# Mutating a minibinder against a Corynebacterium trypsin-like protein

The target was a trypsin-like peptidase domain-containing protein from Corynebacterium.

Target sequence: MLPSNLARITNGSRYCSGVLCTPDTVLTCAHFFRDVSGTTFIWIRGKRLVYKELKIIPGTDVAVLTLPTRISIAPDELPTFGPSPLPGALTATFGLGGTTRSNSHFRVRHGRFFMRVPFAMSRDRKTKVRPAGWIFNHNAAVLGDSGGPVYSNGKLFAVQSMIMAPGGVNTHVATVALVDEAMIR

Starting binder sequence: MRIFELTNPKLGIRVVLIIKKIKPDEPNVEFTAFDDDDDDDDDEYERELEKFFQDLADALEIEPI

In silico complex, binder last:
């Protein structure tokens, strides 16, 4: 069962995750939109929507989607933003990676914050994150998790972006794109 | 056990990722502090930083998901 603020974002057979931050605003990863064709749908709270506006946050892997209508949701079901935590802090990442059905349960990946880093990028140089965080997850983040909210101490501080996988072996270390409330204003 | 190490002496950065047997909480990344606390200078520092993180991305095969 999806948490009330978790969004699924689909384009053809591809999908990623996102989080509703206000009744009409979803945070997600930017890299998903690099290769879209046709219609992108946002699935949130039992609705299927097409965004009214896509804003790519410059220099980092964060996108902001403005929905065409306000979602009925209680204020305490929307996330509260907070700063990136100190090294060693407990983290929880919510995402839809590893799910193949619209009724599939979300996954929560519990972990620990390693550190903030000023910059990170993908091997192909096309995905850049500034500033970034590194997180170890007990259960590794996988395809489809990107864009999903990352929490520490009950506060949203990042969205999932990339993984470290030398030789194709997932290390359980994720790169997350730090977010702040100014991005949705 | 796998060890990934990348160092940039100009920046005073050393990243060491040590991956041990699978236990939660065991991956280890060491990020060595800069020699100089004043990092607001600027184009040269930024270029070196970008180069370091490019090299890191290649070594760790960092991929978006």

All structures and changes in binding described here were computed, and none was checked by experiment.

Mutant 1. Phe31→Leu + Pro64→Ala gave a binder predicted to be better than the starting sequence. In the third strand, Phe31 had rested against target Met115, which leucine only grazed. In the last strand, Ala64 kept proline's contacts with target His31 and Thr127, while binder Glu63 lost its salt bridge to target Arg123. Alanine restores a backbone NH and may suit a strand better, but the contacts did not explain the gain. This mutant became the parent sequence.

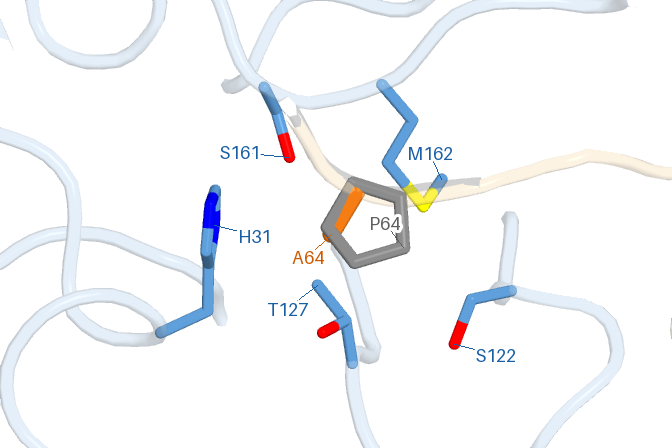
Pro64→Ala near target His31 and Thr127, with the old side chain in gray, the new one in orange and target residues in blue. Dashes in these pictures mark polar contacts in a single prediction; only those that persist from model to model count as bonds in the text.

Mutant 2. The model indicated that Phe4→Leu + Ile62→His weakened the interface. In the first strand, leucine gave up the contact between Phe4 and target Pro166. In the last, His62 kept isoleucine's contacts with target Ser122, Met162 and Met164 and added hydrogen bonds to target Thr175 and the Met121 backbone. Those bonds may not have repaid the cost of placing a polar ring among methionines, or the lost proline contact may have mattered more. The parent sequence was retained.

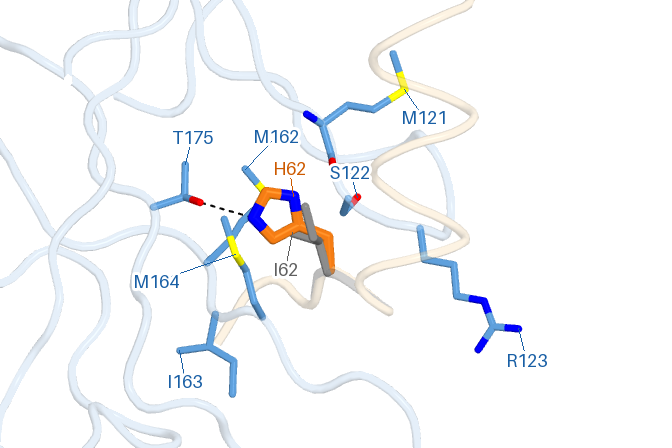
Ile62→His among target Met121, Ser122, Met162, Met164 and Thr175.

Mutant 3. Carrying Leu31→Met + Ile62→Tyr, the binder was expected to attach far less firmly. Yet Met31 reached target Phe114, Trp134 and Met164, where leucine had made little contact, and Tyr62 added contact with target Met121 and a hydrogen bond to target Trp134. Binder Glu50 lost its salt bridge to target Lys128. Since histidine had also appeared in a poorer mutant, a ring may crowd position 62, although neither was tested alone. Both mutations were dropped.

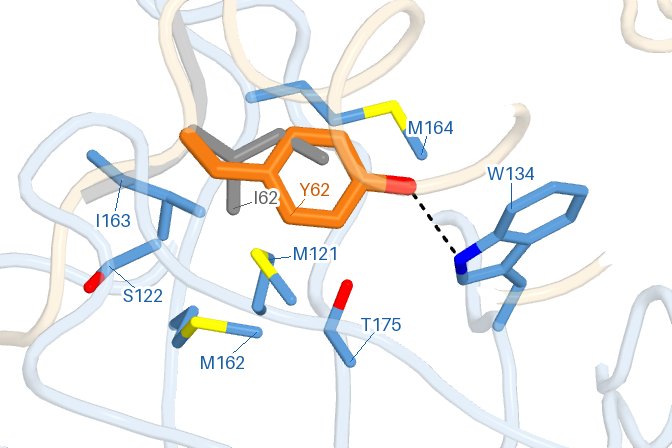
Ile62→Tyr with target Met121, Trp134, Met162 and Met164.

Mutant 4. Predicted binding with Glu50→Arg + Leu60→Gln worsened sharply. In the helix, Glu50 had lain against target Phe119 and paired with target Lys128; arginine reversed the charge and lost the pairing. At the helix end, Gln60 kept leucine's contact with target Met164 and its backbone hydrogen bond to target Ala165, but put a polar amide against a nonpolar side chain. Either change could have been costly, and the parent sequence stayed.

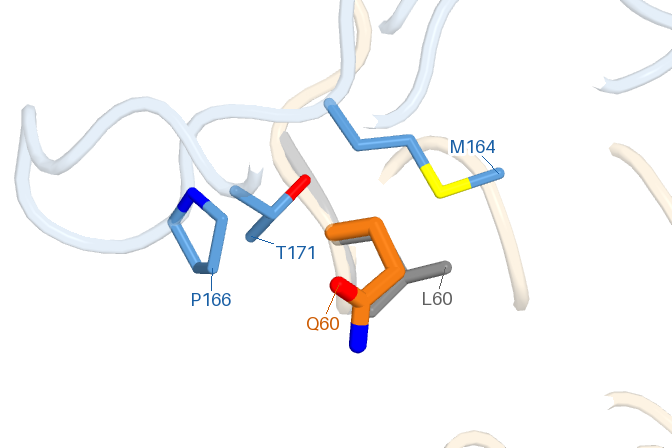
Leu60→Gln beside target Met164, Pro166 and Thr171.

Mutant 5. Applied to the parent sequence, Val15→Ile disfavored binding in the prediction. Both residues, in the second strand, leaned on target Trp134, so the contacts offered no explanation. Because this mutation came alone, a reasonable inference is that the space beside the tryptophan had little room for an extra carbon. Valine was kept.

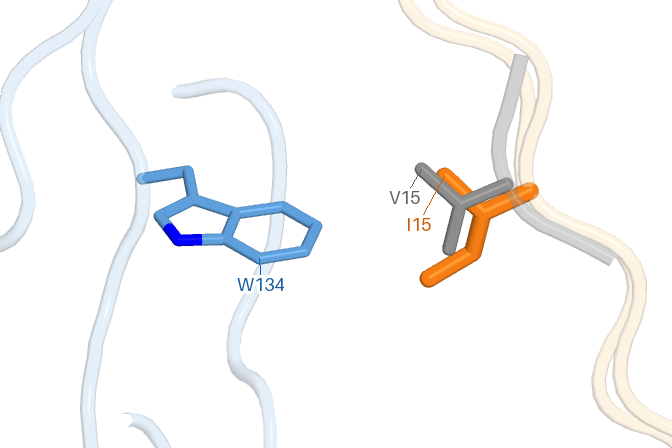
Val15→Ile next to target Trp134.

Mutant 6. For Asp35→Ile + Asp36→Lys, the computed binding verdict was favorable. Neither aspartate had made lasting contact with the target. Ile35, in the third strand, now settled against target Met115, Val117 and Pro118, while Lys36 in the following loop stayed clear. A branched, nonpolar residue suits both a strand and this greasy patch, though the lysine might also have helped by easing repulsion within the binder's long acidic stretch. The pair was carried forward.

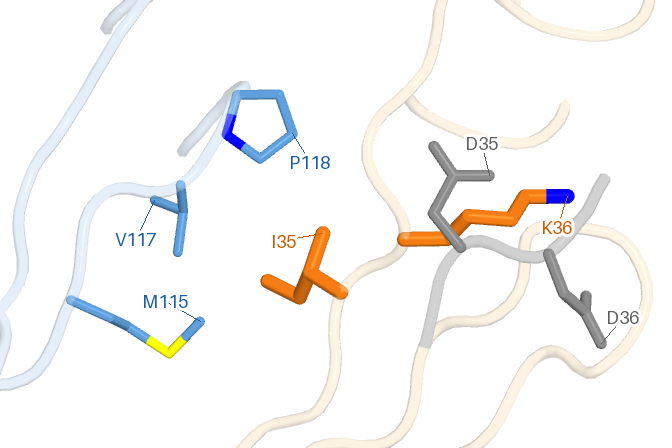
Asp35→Ile + Asp36→Lys with target Met115, Val117 and Pro118, the old binder laid onto the new pose.

Mutant 7. Glu61→Gly left the binder likely on par with the parent sequence in the model. In the loop after the helix, Glu61 had touched target Pro166, formed a salt bridge with target Arg123 and hydrogen-bonded to the backbone of target Gly167. Glycine kept only the backbone hydrogen bond to target Ala165. The side chain therefore seemed to add little, as often happens when water competes for polar partners. With nothing gained, Glu61 remained.

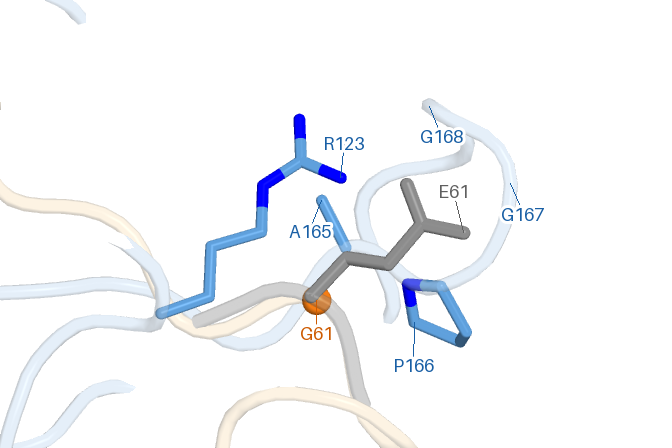
Glu61→Gly near target Arg123, Ala165, Pro166 and Gly167.

Mutant 8. According to the model, Val29→Leu + Leu60→Phe weakened the interface. In the third strand, position 29 exchanged contact with target Phe136 for target Thr171 and Val173. Phe60 kept leucine's contacts with target Met164 and Ala165 and found no new partner. Both a polar and an aromatic replacement for Leu60 had now appeared in poorer mutants, suggesting a preference for leucine's shape, though each came with another mutation. Neither change was adopted.

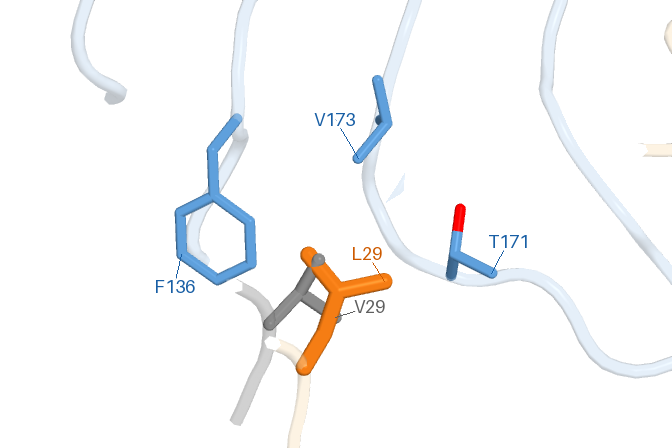
Val29→Leu with target Phe136, Thr171 and Val173.

Mutant 9. With Gln54→Ala + Ile62→Val, the binder was predicted to attach about as firmly as before. In the helix, Ala54 still met target Met121 and Arg125, and its backbone hydrogen-bonded to the arginine. Val62 lost target Met164 but kept target Ser122, Met162 and the backbone hydrogen bond to Arg123. Unlike histidine and tyrosine, valine preserves isoleucine's compact, branched, nonpolar character, which may explain the tolerance. The parent sequence was unchanged.

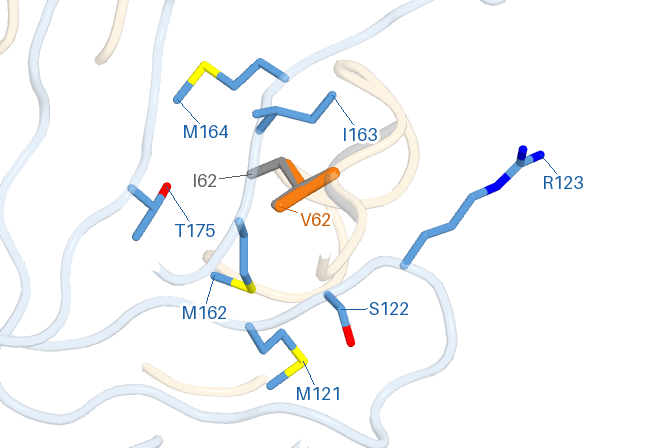
Ile62→Val among target Ser122, Arg123, Met162 and Met164.

Mutant 10. Modelled binding with Arg2→Ala + Glu63→Phe held. Arg2, in the first strand, had only brushed target Pro166, so alanine had little to lose. In the last strand, Phe63 lay against target Ile163 and hydrogen-bonded to it through the backbone, just as glutamate had. Backbone pairing can survive very different side chains, and the ring apparently added nothing useful. Neither mutation was carried forward.

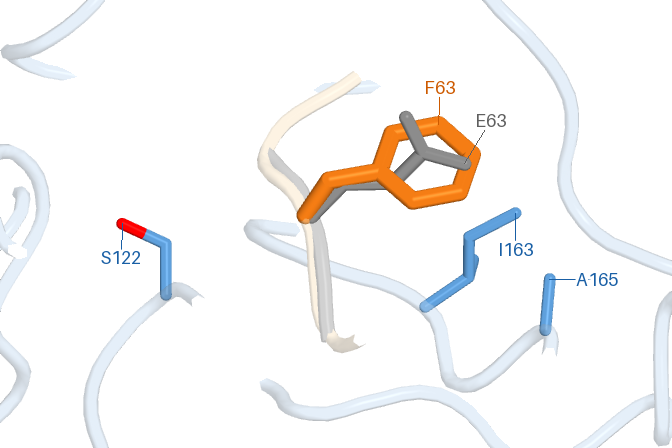
Glu63→Phe beside target Ser122, Ile163 and Ala165.

Mutant 11. Introduced into the parent sequence, Glu46→Asn + Ala57→Gly was computed to be about neutral for binding. Both sites lay in the helix. Asn46 lost glutamate's salt bridge to target Arg130, and Gly57 only skimmed target Met121, against which alanine had nestled. Binder Ile65 gained a backbone hydrogen bond to target Gly144. Unless that offset a loss, neither the salt bridge nor the alanine methyl was worth much. The parent sequence stood.

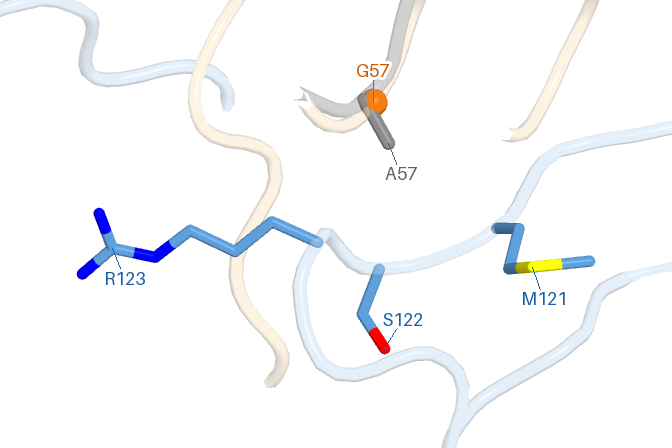
Ala57→Gly near target Met121, Ser122 and Arg123.

Mutant 12. The predicted verdict on Phe4→Tyr + Glu46→Leu was favorable. Tyr4 kept an aromatic face against target Pro166, a common pairing that leucine had not maintained. Leu46 gave up the salt bridge to target Arg130, but leucine favors helices more than the asparagine tried earlier and may have steadied this one. Elsewhere, binder Ala57 gained contact with target Ser122 and Arg123, and binder Glu63 recovered its salt bridge to that arginine. Credit could not be divided, and both mutations entered the parent sequence.

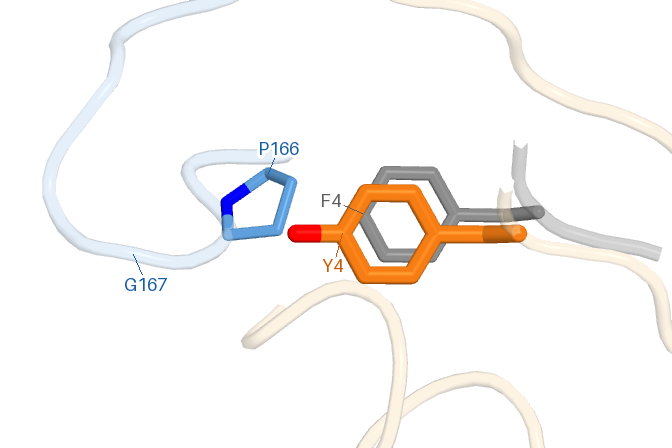
Phe4→Tyr next to target Pro166 and Gly167.

Mutant 13. Gln54→Ala, this time alone, gave a binder expected to be on par with the parent sequence. Alanine stayed against target Arg125 but lost target Met121, while binder Leu49 picked up target Phe119. In agreement with mutant 9, the long glutamine side chain appeared dispensable. Removing it brought no advantage either, so Gln54 stayed.

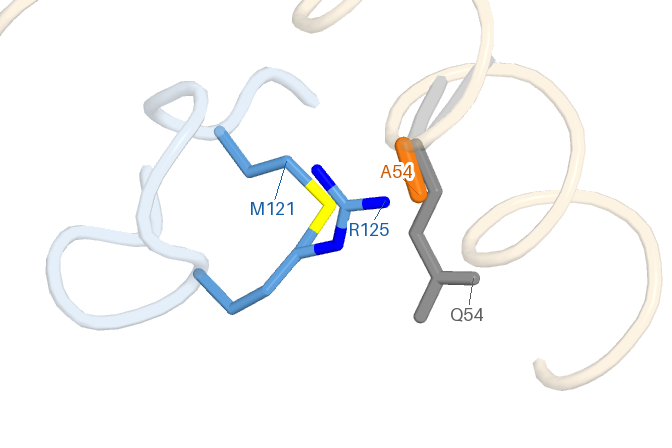
Gln54→Ala with target Met121 and Arg125.

Mutant 14. The model suggested that Ala57→Glu + Glu63→Lys greatly weakened the interface. Glu57 hydrogen-bonded to the backbone of target Met121 but lost alanine's contacts with target Ser122 and Arg123. Lys63 kept the backbone bond to target Ile163 but lost the salt bridge to that arginine. Glycine at 57 and phenylalanine at 63 had been tolerated, so the likelier problems were a larger, charged residue in a tight spot and a positive charge near Arg123. Both mutations were discarded.

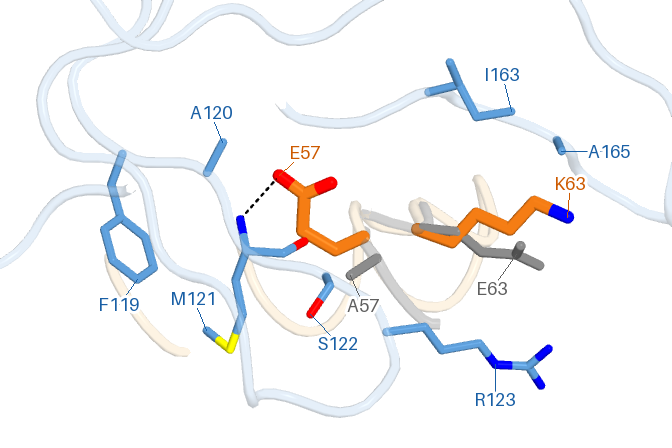
Ala57→Glu + Glu63→Lys with target Met121, Ser122, Arg123 and Ile163.

Mutant 15. Bearing Pro27→Tyr, the binder was predicted to attach more firmly. Early in the third strand, proline had only just reached target Val169, Asn170 and His172, whereas tyrosine made solid contact with Val169. The gain belonged to this mutation alone, and probably came from covering a nonpolar side chain, perhaps aided by tyrosine's better fit to a strand. This mutant became the parent sequence.

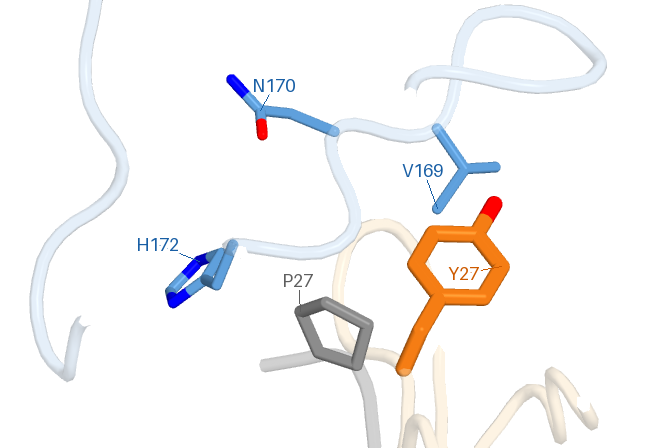
Pro27→Tyr near target Val169, Asn170 and His172.

Mutant 16. Computed binding with Asp58→Glu held about steady. In the helix, Asp58 had formed a salt bridge with target Arg125. The longer glutamate lost it and merely grazed target Arg123, while binder Gln54 also lost contact with Arg125. Once again, an ion pair seemed to contribute little. Asp58 was retained.

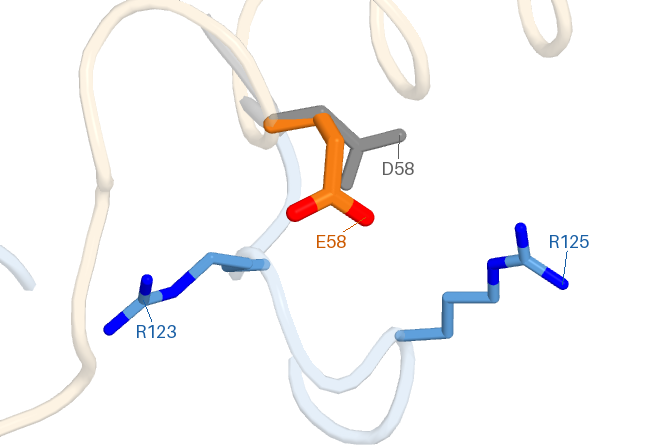
Asp58→Glu with target Arg123 and Arg125.

The best design was mutant 15, which combined Phe4→Tyr + Pro27→Tyr + Phe31→Leu + Asp35→Ile + Asp36→Lys + Glu46→Leu + Pro64→Ala. It was predicted to bind far better than the starting sequence, and its interface was modelled with confidence.

Final binder sequence: MRIYELTNPKLGIRVVLIIKKIKPDEYNVELTAFIKDDDDDDDEYLRELEKFFQDLADALEIEAI

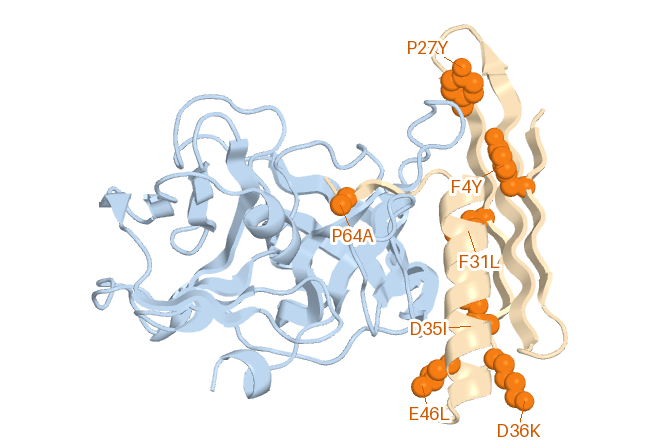
The whole final complex, with the target in pale blue, the binder in pale orange and side chains that differ from the start as orange spheres.

Against this target, the predictions favored backbone pairing supported by well-fitted nonpolar side chains. Binder residues 60 to 65 hydrogen-bonded through their backbone to target Ala165, Arg123, Ile163, Ser161 and Gly144. Along that stretch, the preferred choices were leucine at 60 against target Met164, isoleucine or valine at 62 against target Met162, and alanine at 64 beside target His31. In the binder's sheet, the predictions favored aromatic residues at 4 and 27 for target Pro166 and Val169, isoleucine at 35 for target Met115, Val117 and Pro118, and valine at 15 and leucine at 31 beside target Trp134. Binder Leu49, Phe53, Leu56 and Ile65 also made nonpolar contacts but were never varied.

The salt bridges from binder positions 46, 58 and 61 each appeared expendable. The predictions argued against enlarging Val15 and, less certainly because those mutations came in pairs, against rings at 60 or 62, glutamine at 60, leucine at 4 or 29, methionine at 31, a large charged residue at 57, and positive charges at 50 or 63 near target Lys128 and Arg123.